# A minibinder against a bacterial thioredoxin domain

The starting design was a 64-residue minibinder set against a thioredoxin domain-containing protein from a bacterial candidate phylum. All structures and binding effects described here were inferred by computation, not observed in experiments.

Target sequence: MNQLKSSAKIVRNETWIKAQEALVADNPLSKALKSGKPVVADFGRGTCVPCKMMEPLLKELQQEFAGKAAILILDVGEYATLSRQYGVRMIPTQIFFDSNGKELHRHEGFMSKENLIAQLKKMGVE

Starting binder sequence: MKNYEEMTAEELFQEGKRLVIEAKKNGSDNLYPKDDLRDILEELREKDPDLHFKFSVEFGIMPA

Predicted structure:
């Protein structure tokens, strides 16, 4: 009995660790960071009014910067482990990455389309 | 740490506003402790949900 309980505990710990690693390593952000393009990750939530105000702006940027930068809209409830790993405590939060996956800048709160574009231009996008 | 539970909803609103405005003046998105603003807004939401909603719309930010 003790060996079975110990084995189940060991397997459960390994399974939990692998699930956490998969969430971090195999998600839309990690894939975008490997693409060789700059990335903007917007962390928010559907029940968050300022986050909902961001969404149409981000969708416009997705079209305008198609092939030039990846613009991601990430729900902090759906990607809770990822958002905590990046230290997202306030929403919306935009994190800007260069083409090598290095974080260059982050902004907390609503960010206008004009300022989003200005930050992308500072990073050499366009 | 500050005792935000002892503050009124209006005091919480004004302190949260102060922190947001100071962060914007410094040109930094992250100069102030994130935990203070988060704690203030979570307490504000508990005390006065309507005032919390007004804050989120006016200043464009809320706890994750």

The binder's C-terminal loop lay along the target, with Gly60, Met62 and Ala64 making backbone hydrogen bonds to target Phe110, Ile91 and Arg89, respectively. Binder Leu37, Arg38, Ile61 and Ala64 gathered around target Met90, while binder Phe53 rested on target Val49. Another binder loop, bearing Asp29 and Lys34, met the target strand from His105 to Glu108, and binder Asp35 formed a salt bridge with target Arg89.

Each trial placed two mutations in the baseline, the best binder up to that point.

## Trial 1: Ser56Pro + Met62Asp

Binder Ser56 grazed target Pro50, while Met62 packed against target Cys48 and Ile91. Introducing Ser56Pro + Met62Asp sharply lowered the predicted affinity. No reliable pose emerged. Proline may have distorted the third helix, or the short aspartate may have lost methionine's packing without reaching a polar partner.

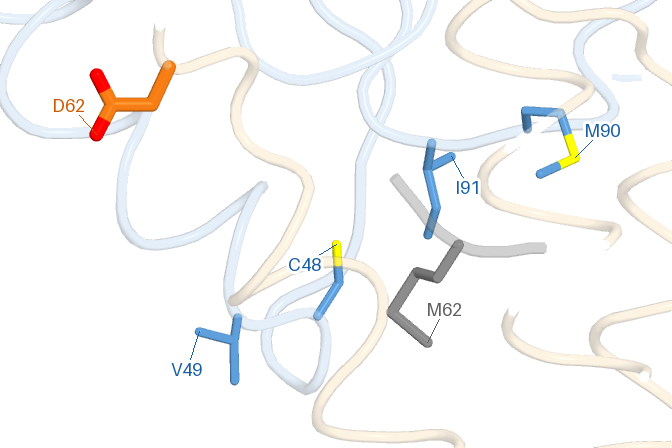
Met62Asp overlaid on the baseline pose near target Cys48 and Ile91, with the old side chain gray, the new one orange and target residues blue. Each close-up shows one of several predicted models, with close polar atoms joined by dashes; the description keeps to bonds found in a majority of the models.

## Trial 2: Leu41Arg + Pro63Val

Binder Leu41 brushed target Met90, and Pro63 lightly touched target Arg89, Met90 and Ile91. On a first computed look, Leu41Arg + Pro63Val seemed to hurt binding badly. The binder could not be placed with confidence. Despite its sparse contacts, the proline ring may have braced the loop between two backbone hydrogen bonds.

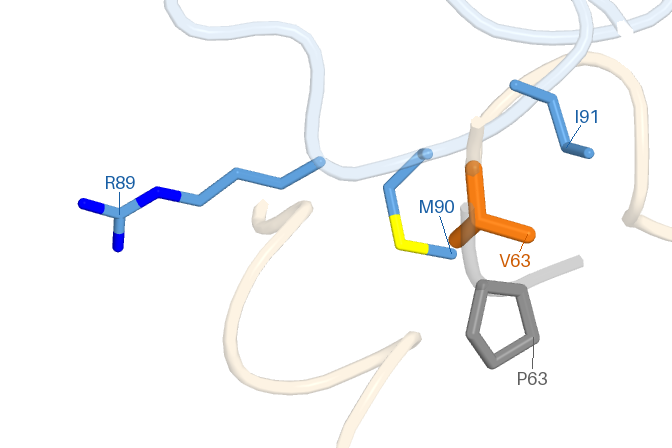
Pro63Val overlaid on the baseline pose beside target Arg89, Met90 and Ile91.

## Trial 3: Asp29Ala + Met62Ile

Binder Asp29 hydrogen-bonded to target His105 and lay against His107; Met62 contacted target Cys48 and Ile91. Under Asp29Ala + Met62Ile, the modelled affinity moved steeply downward, leaving the pose uncertain. Alanine cannot make the side-chain hydrogen bond, and isoleucine, though hydrophobic, branches near the backbone and lacks methionine's reach. Either could have mattered.

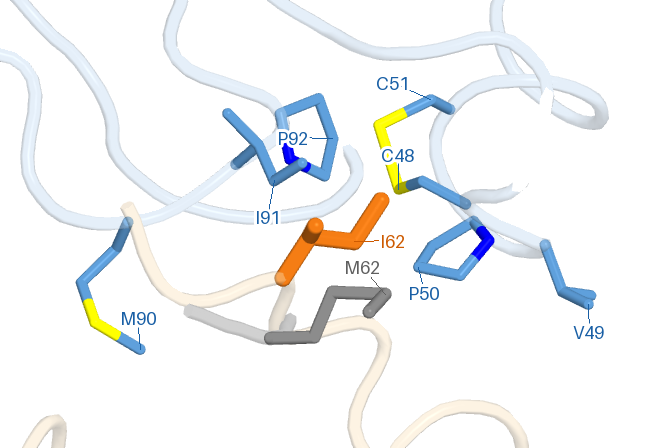
Met62Ile overlaid on the baseline pose near target Cys48, Pro50 and Ile91.

## Trial 4: Arg38Tyr + Ser56Tyr

Binder Arg38 leaned on target Met90, and Ser56 just reached target Pro50. Arg38Tyr + Ser56Tyr appeared, by prediction, to impair binding severely. No dependable arrangement was found. Aromatic rings often pack well against methionine and proline, but here one or both may have been too bulky.

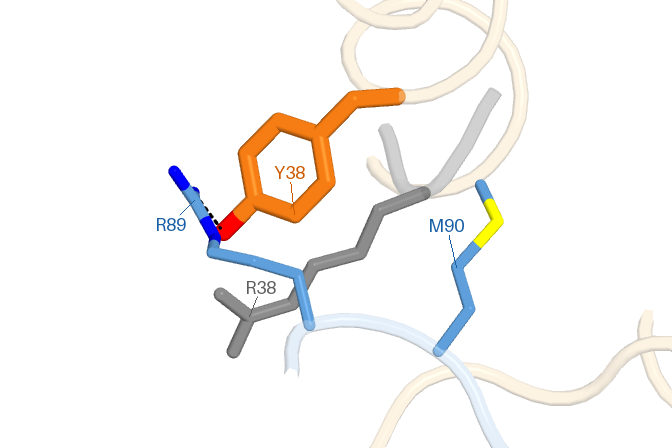
Arg38Tyr with target Arg89 and Met90.

## Trial 5: Asp29Gln + Ile61His

Binder Asp29 met target His105 and His107, while Ile61 nestled against target Met90, Glu108 and Gly109. For the Asp29Gln + Ile61His variant, the predicted strength of binding shrank greatly. Its placement was unresolved. A flat, polar histidine was plausibly a poor replacement for isoleucine beside Met90, although the glutamine may have contributed.

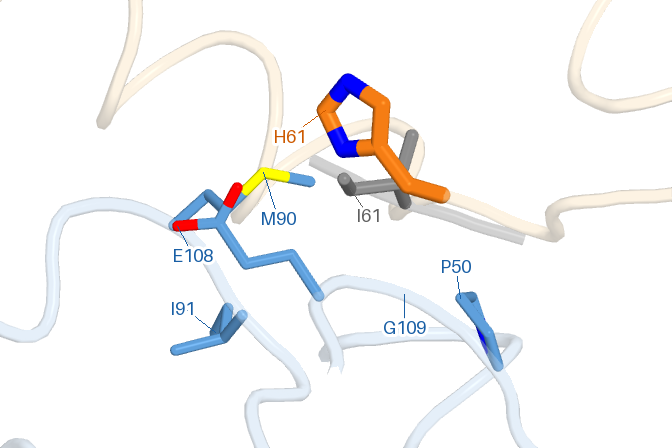
Ile61His near target Met90, Glu108 and Gly109.

## Trial 6: Gly60Lys + Pro63Tyr

Binder Gly60 shared a backbone hydrogen bond with target Phe110, and Pro63 skimmed target Arg89 through Ile91. In terms of predicted binding, Gly60Lys + Pro63Tyr made the binder far inferior to the baseline. No convincing complex resulted. Glycine permits unusual backbone angles and proline restricts them, so replacing both may have reshaped the loop.

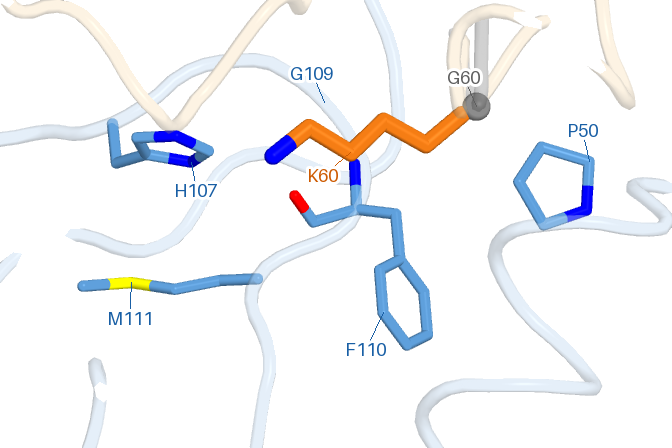
Gly60Lys overlaid on the baseline pose near target Gly109 and Phe110.

## Trial 7: Lys34Arg + Gly60Ser

Binder Lys34 formed a salt bridge with target Glu108 but sat near the like charge of Arg106; Gly60 bonded to the target's Phe110 backbone. Introducing Lys34Arg + Gly60Ser greatly reduced the expected affinity. The pose became unreliable. Since arginine preserved the charge, suspicion fell on position 60, where even serine may have been too large, but neither mutation was tested alone.

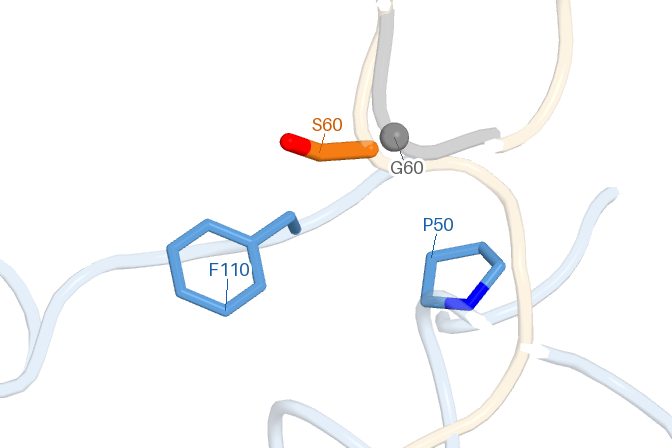
Gly60Ser overlaid on the baseline pose with target Pro50 and Phe110.

## Trial 8: Arg38Asp + Ala64Arg

Binder Arg38 contacted target Met90, and Ala64 tucked against target Arg89 and Met90. The quick computational verdict was that Arg38Asp + Ala64Arg seemed very harmful to binding. No trustworthy pose remained. Aspartate offers methionine little nonpolar surface, and the new arginine may have crowded or repelled target Arg89.

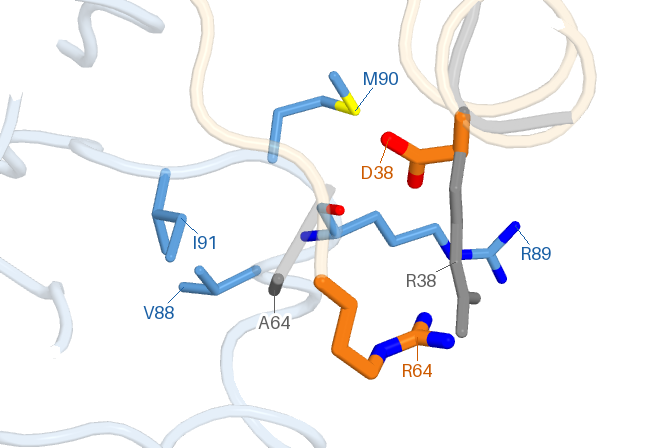
Ala64Arg and Arg38Asp overlaid on the baseline pose beside target Val88, Arg89 and Met90.

## Trial 9: Asp29Glu + Leu41Met

Binder Asp29 engaged target His105 and His107, and Leu41 lay at the fringe of target Met90. Under Asp29Glu + Leu41Met, the computed affinity moved downward. The binding geometry was uncertain. Both mutations were conservative, but glutamate's extra length may have misplaced the carboxylate relative to His105.

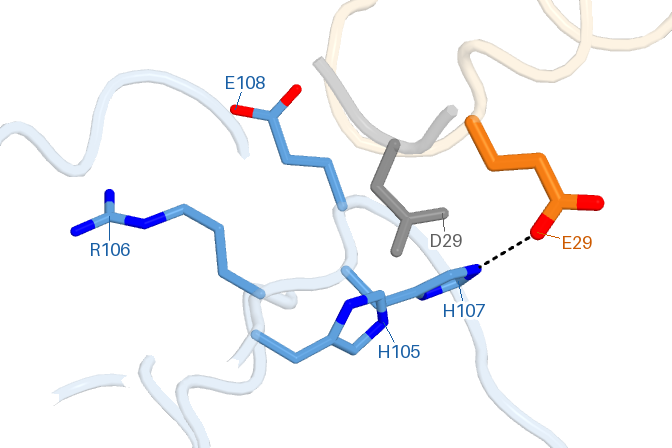
Asp29Glu beside the target strand from His105 to Glu108.

## Trial 10: Asn30Tyr + Ile61Val

Binder Asn30 grazed target Glu108, while Ile61 packed against target Met90, Glu108 and Gly109. Asn30Tyr + Ile61Val appeared to weaken modelled binding substantially. The binder found no well-defined position. Valine, one carbon smaller, may have left a gap, or tyrosine may have crowded the target strand.

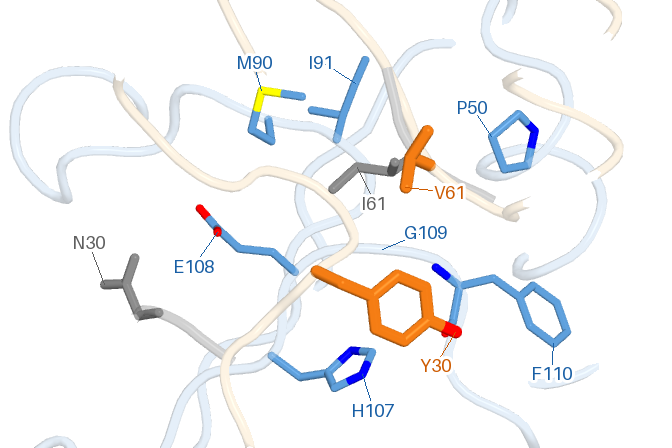
Ile61Val and Asn30Tyr overlaid on the baseline pose near target Met90, His107, Glu108 and Gly109.

## Trial 11: Asp29Glu + Ser56Thr

Binder Asp29 bonded to target His105, and Ser56 made glancing contact with target Pro50. For the Asp29Glu + Ser56Thr variant, the expected strength of binding shrank. The pose was again doubtful. The similar loss in trial 9 suggested the shared glutamate as a cause, though threonine also suits helices poorly.

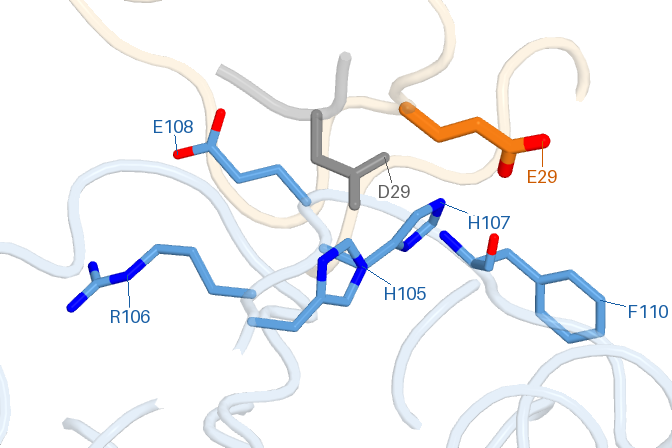
Asp29Glu overlaid on the baseline pose near target His105 and His107.

## Trial 12: Asn30Arg + Lys34His

Binder Asn30 brushed target Glu108, and Lys34 paired with that glutamate close to target Arg106. In terms of computed binding, Asn30Arg + Lys34His left the binder about on par with the baseline, and the pair was not retained. His34 packed against Glu108 and hydrogen-bonded to it, while Arg30 only skimmed Arg106. The salt bridge thus seemed replaceable, perhaps because histidine kept a polar contact while easing repulsion.

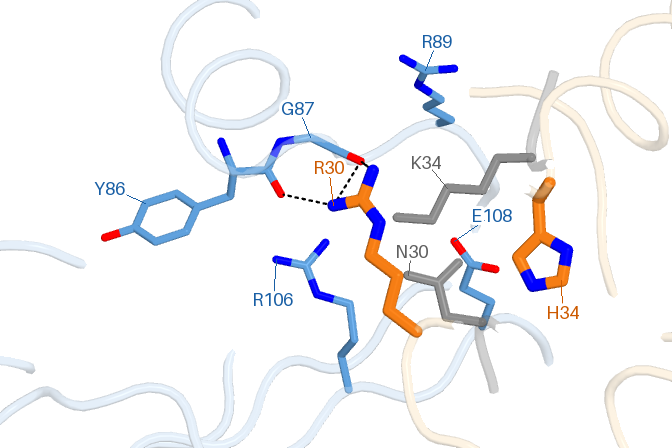
Lys34His and Asn30Arg with target Arg89, Arg106 and Glu108.

## Trial 13: Asp29Leu + Ile61Val

Binder Asp29 lay against target His105 and His107, and Ile61 against target Met90, Glu108 and Gly109. Introducing Asp29Leu + Ile61Val lowered the predicted affinity by a wide margin. No secure pose was obtained. Leucine removed a hydrogen-bonding group, and valine's second appearance in a large loss hinted that position 61 needed isoleucine's full volume.

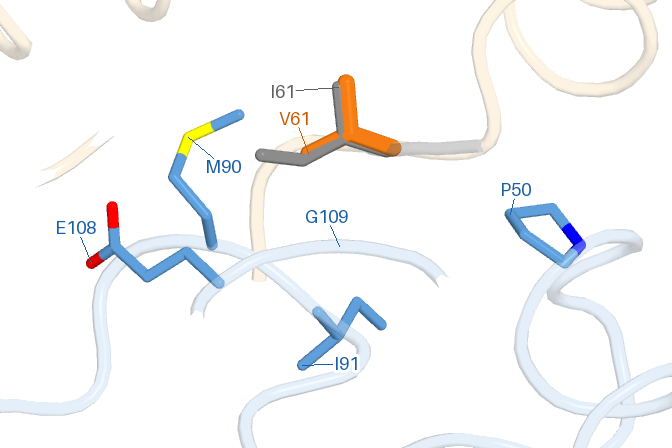
Ile61Val near target Met90, Glu108 and Gly109.

## Trial 14: Leu31Ile + Lys34Tyr

Binder Leu31 had no steady target contact, while Lys34 sat between attraction to target Glu108 and repulsion from Arg106. At a glance, Leu31Ile + Lys34Tyr seemed to help predicted binding, and the variant became the baseline.

Tyr34 packed against target Arg89 and Met90, and Ile31 lightly touched Glu108. Elsewhere, binder Tyr32 settled onto target Glu108, and Met62 gained packing on target Pro50 while losing it on Ile91. Binder Asp29 lost its bond to His105, and Arg38 left Met90. The gain may have come from relieved repulsion and a resettled loop, but it could not be assigned to one mutation.

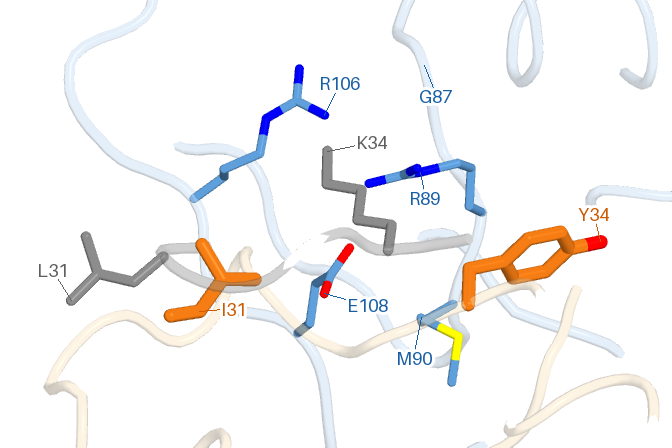
Lys34Tyr and Leu31Ile with target Arg89, Met90, Arg106 and Glu108.

## Trial 15: Asp29His + Met62Ser

In this baseline, binder Asp29 had no steady target contact, and Met62 rested on target Pro50. Under Asp29His + Met62Ser, the modelled affinity moved downward, so the baseline stood. His29 found no lasting partner either. Ser62 kept the backbone hydrogen bond to target Ile91 but lost the Pro50 packing, suggesting that serine was too short.

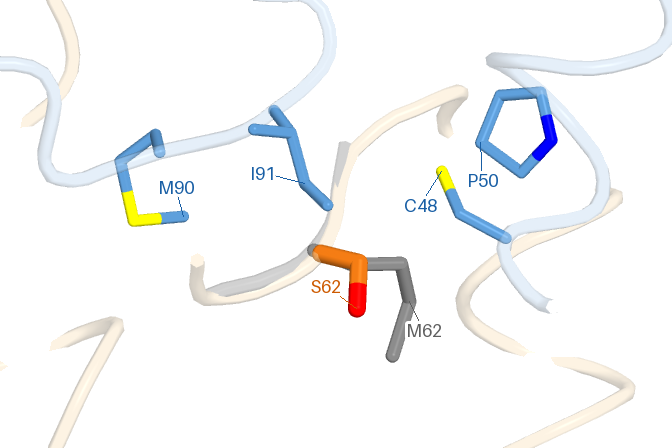
Met62Ser near target Cys48, Pro50 and Ile91.

## Trial 16: Arg38Pro + Met62Glu

Binder Arg38 now lacked a steady contact, while Met62 touched target Pro50 and bonded through its backbone to Ile91. Arg38Pro + Met62Glu appeared to improve predicted binding greatly, and both mutations were kept.

Pro38 packed against target Arg89 and Met90. Glu62 lay against target Cys48 and Pro50, retained the Ile91 bond and added a hydrogen bond to the Val49 backbone. Val49 sits at the start of a helix, where exposed amide groups welcome a carboxylate. Glutamate plausibly had both the reach and the charge for this site, whereas aspartate, isoleucine and serine were shorter. Proline's compact ring may likewise have fitted better than tyrosine or aspartate, though the two mutations were never separated.

Binder Asn30 also gained packing on target His105 and His107 and a backbone hydrogen bond with Glu108. Meanwhile, Tyr34 gave up its packing on Arg89 and Met90, and Ile61 its packing on Glu108.

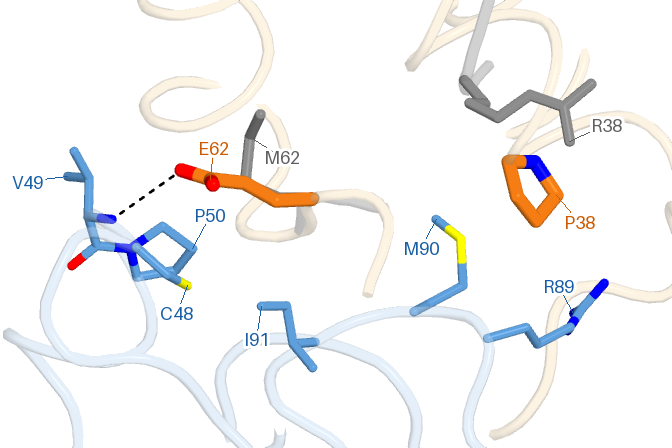
Met62Glu and Arg38Pro with target Cys48, Val49, Pro50, Arg89, Met90 and Ile91.

## The best design

The best design carried Leu31Ile + Lys34Tyr + Arg38Pro + Met62Glu. It had a confidently modelled interface and was predicted to bind far better than the start.

Final binder sequence: MKNYEEMTAEELFQEGKRLVIEAKKNGSDNIYPYDDLPDILEELREKDPDLHFKFSVEFGIEPA

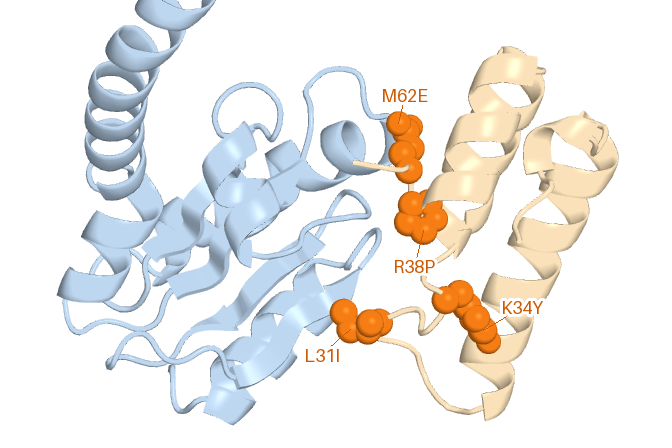
The whole final complex, with the target pale blue, the binder pale orange and side chains differing from the start as orange spheres.

## What the target wants from a binder

The predictions favored a binder loop that paired its backbone with target Phe110, Ile91 and Arg89 through positions 60, 62 and 64. Glycine at 60, isoleucine at 61, proline at 63 and alanine at 64 suited that loop. Position 62 did best with glutamate, long enough to pack against target Cys48 and Pro50 and bond to the Val49 backbone.

Around target Met90, the predictions favored nonpolar side chains from binder Leu37, Pro38, Ile61 and Ala64, with Phe53 covering target Val49. At the target strand, the preferred loop was largely uncharged: binder Asn30, Ile31 and Tyr32 supplied packing and hydrogen bonds, while the backbones of Tyr32 and Tyr34 engaged target Arg89. The original salt bridge to Glu108 was dispensable.

The changes to avoid, on these predictions, were shorter side chains at 62, bulk at 60 or 64, and valine or histidine at 61. Replacing Asp29, Leu41, Ser56 or Pro63 also accompanied a predicted loss every time, although Asp29's own target contacts did not last. Because mutations always came in pairs, these preferences remain inferences about individual positions.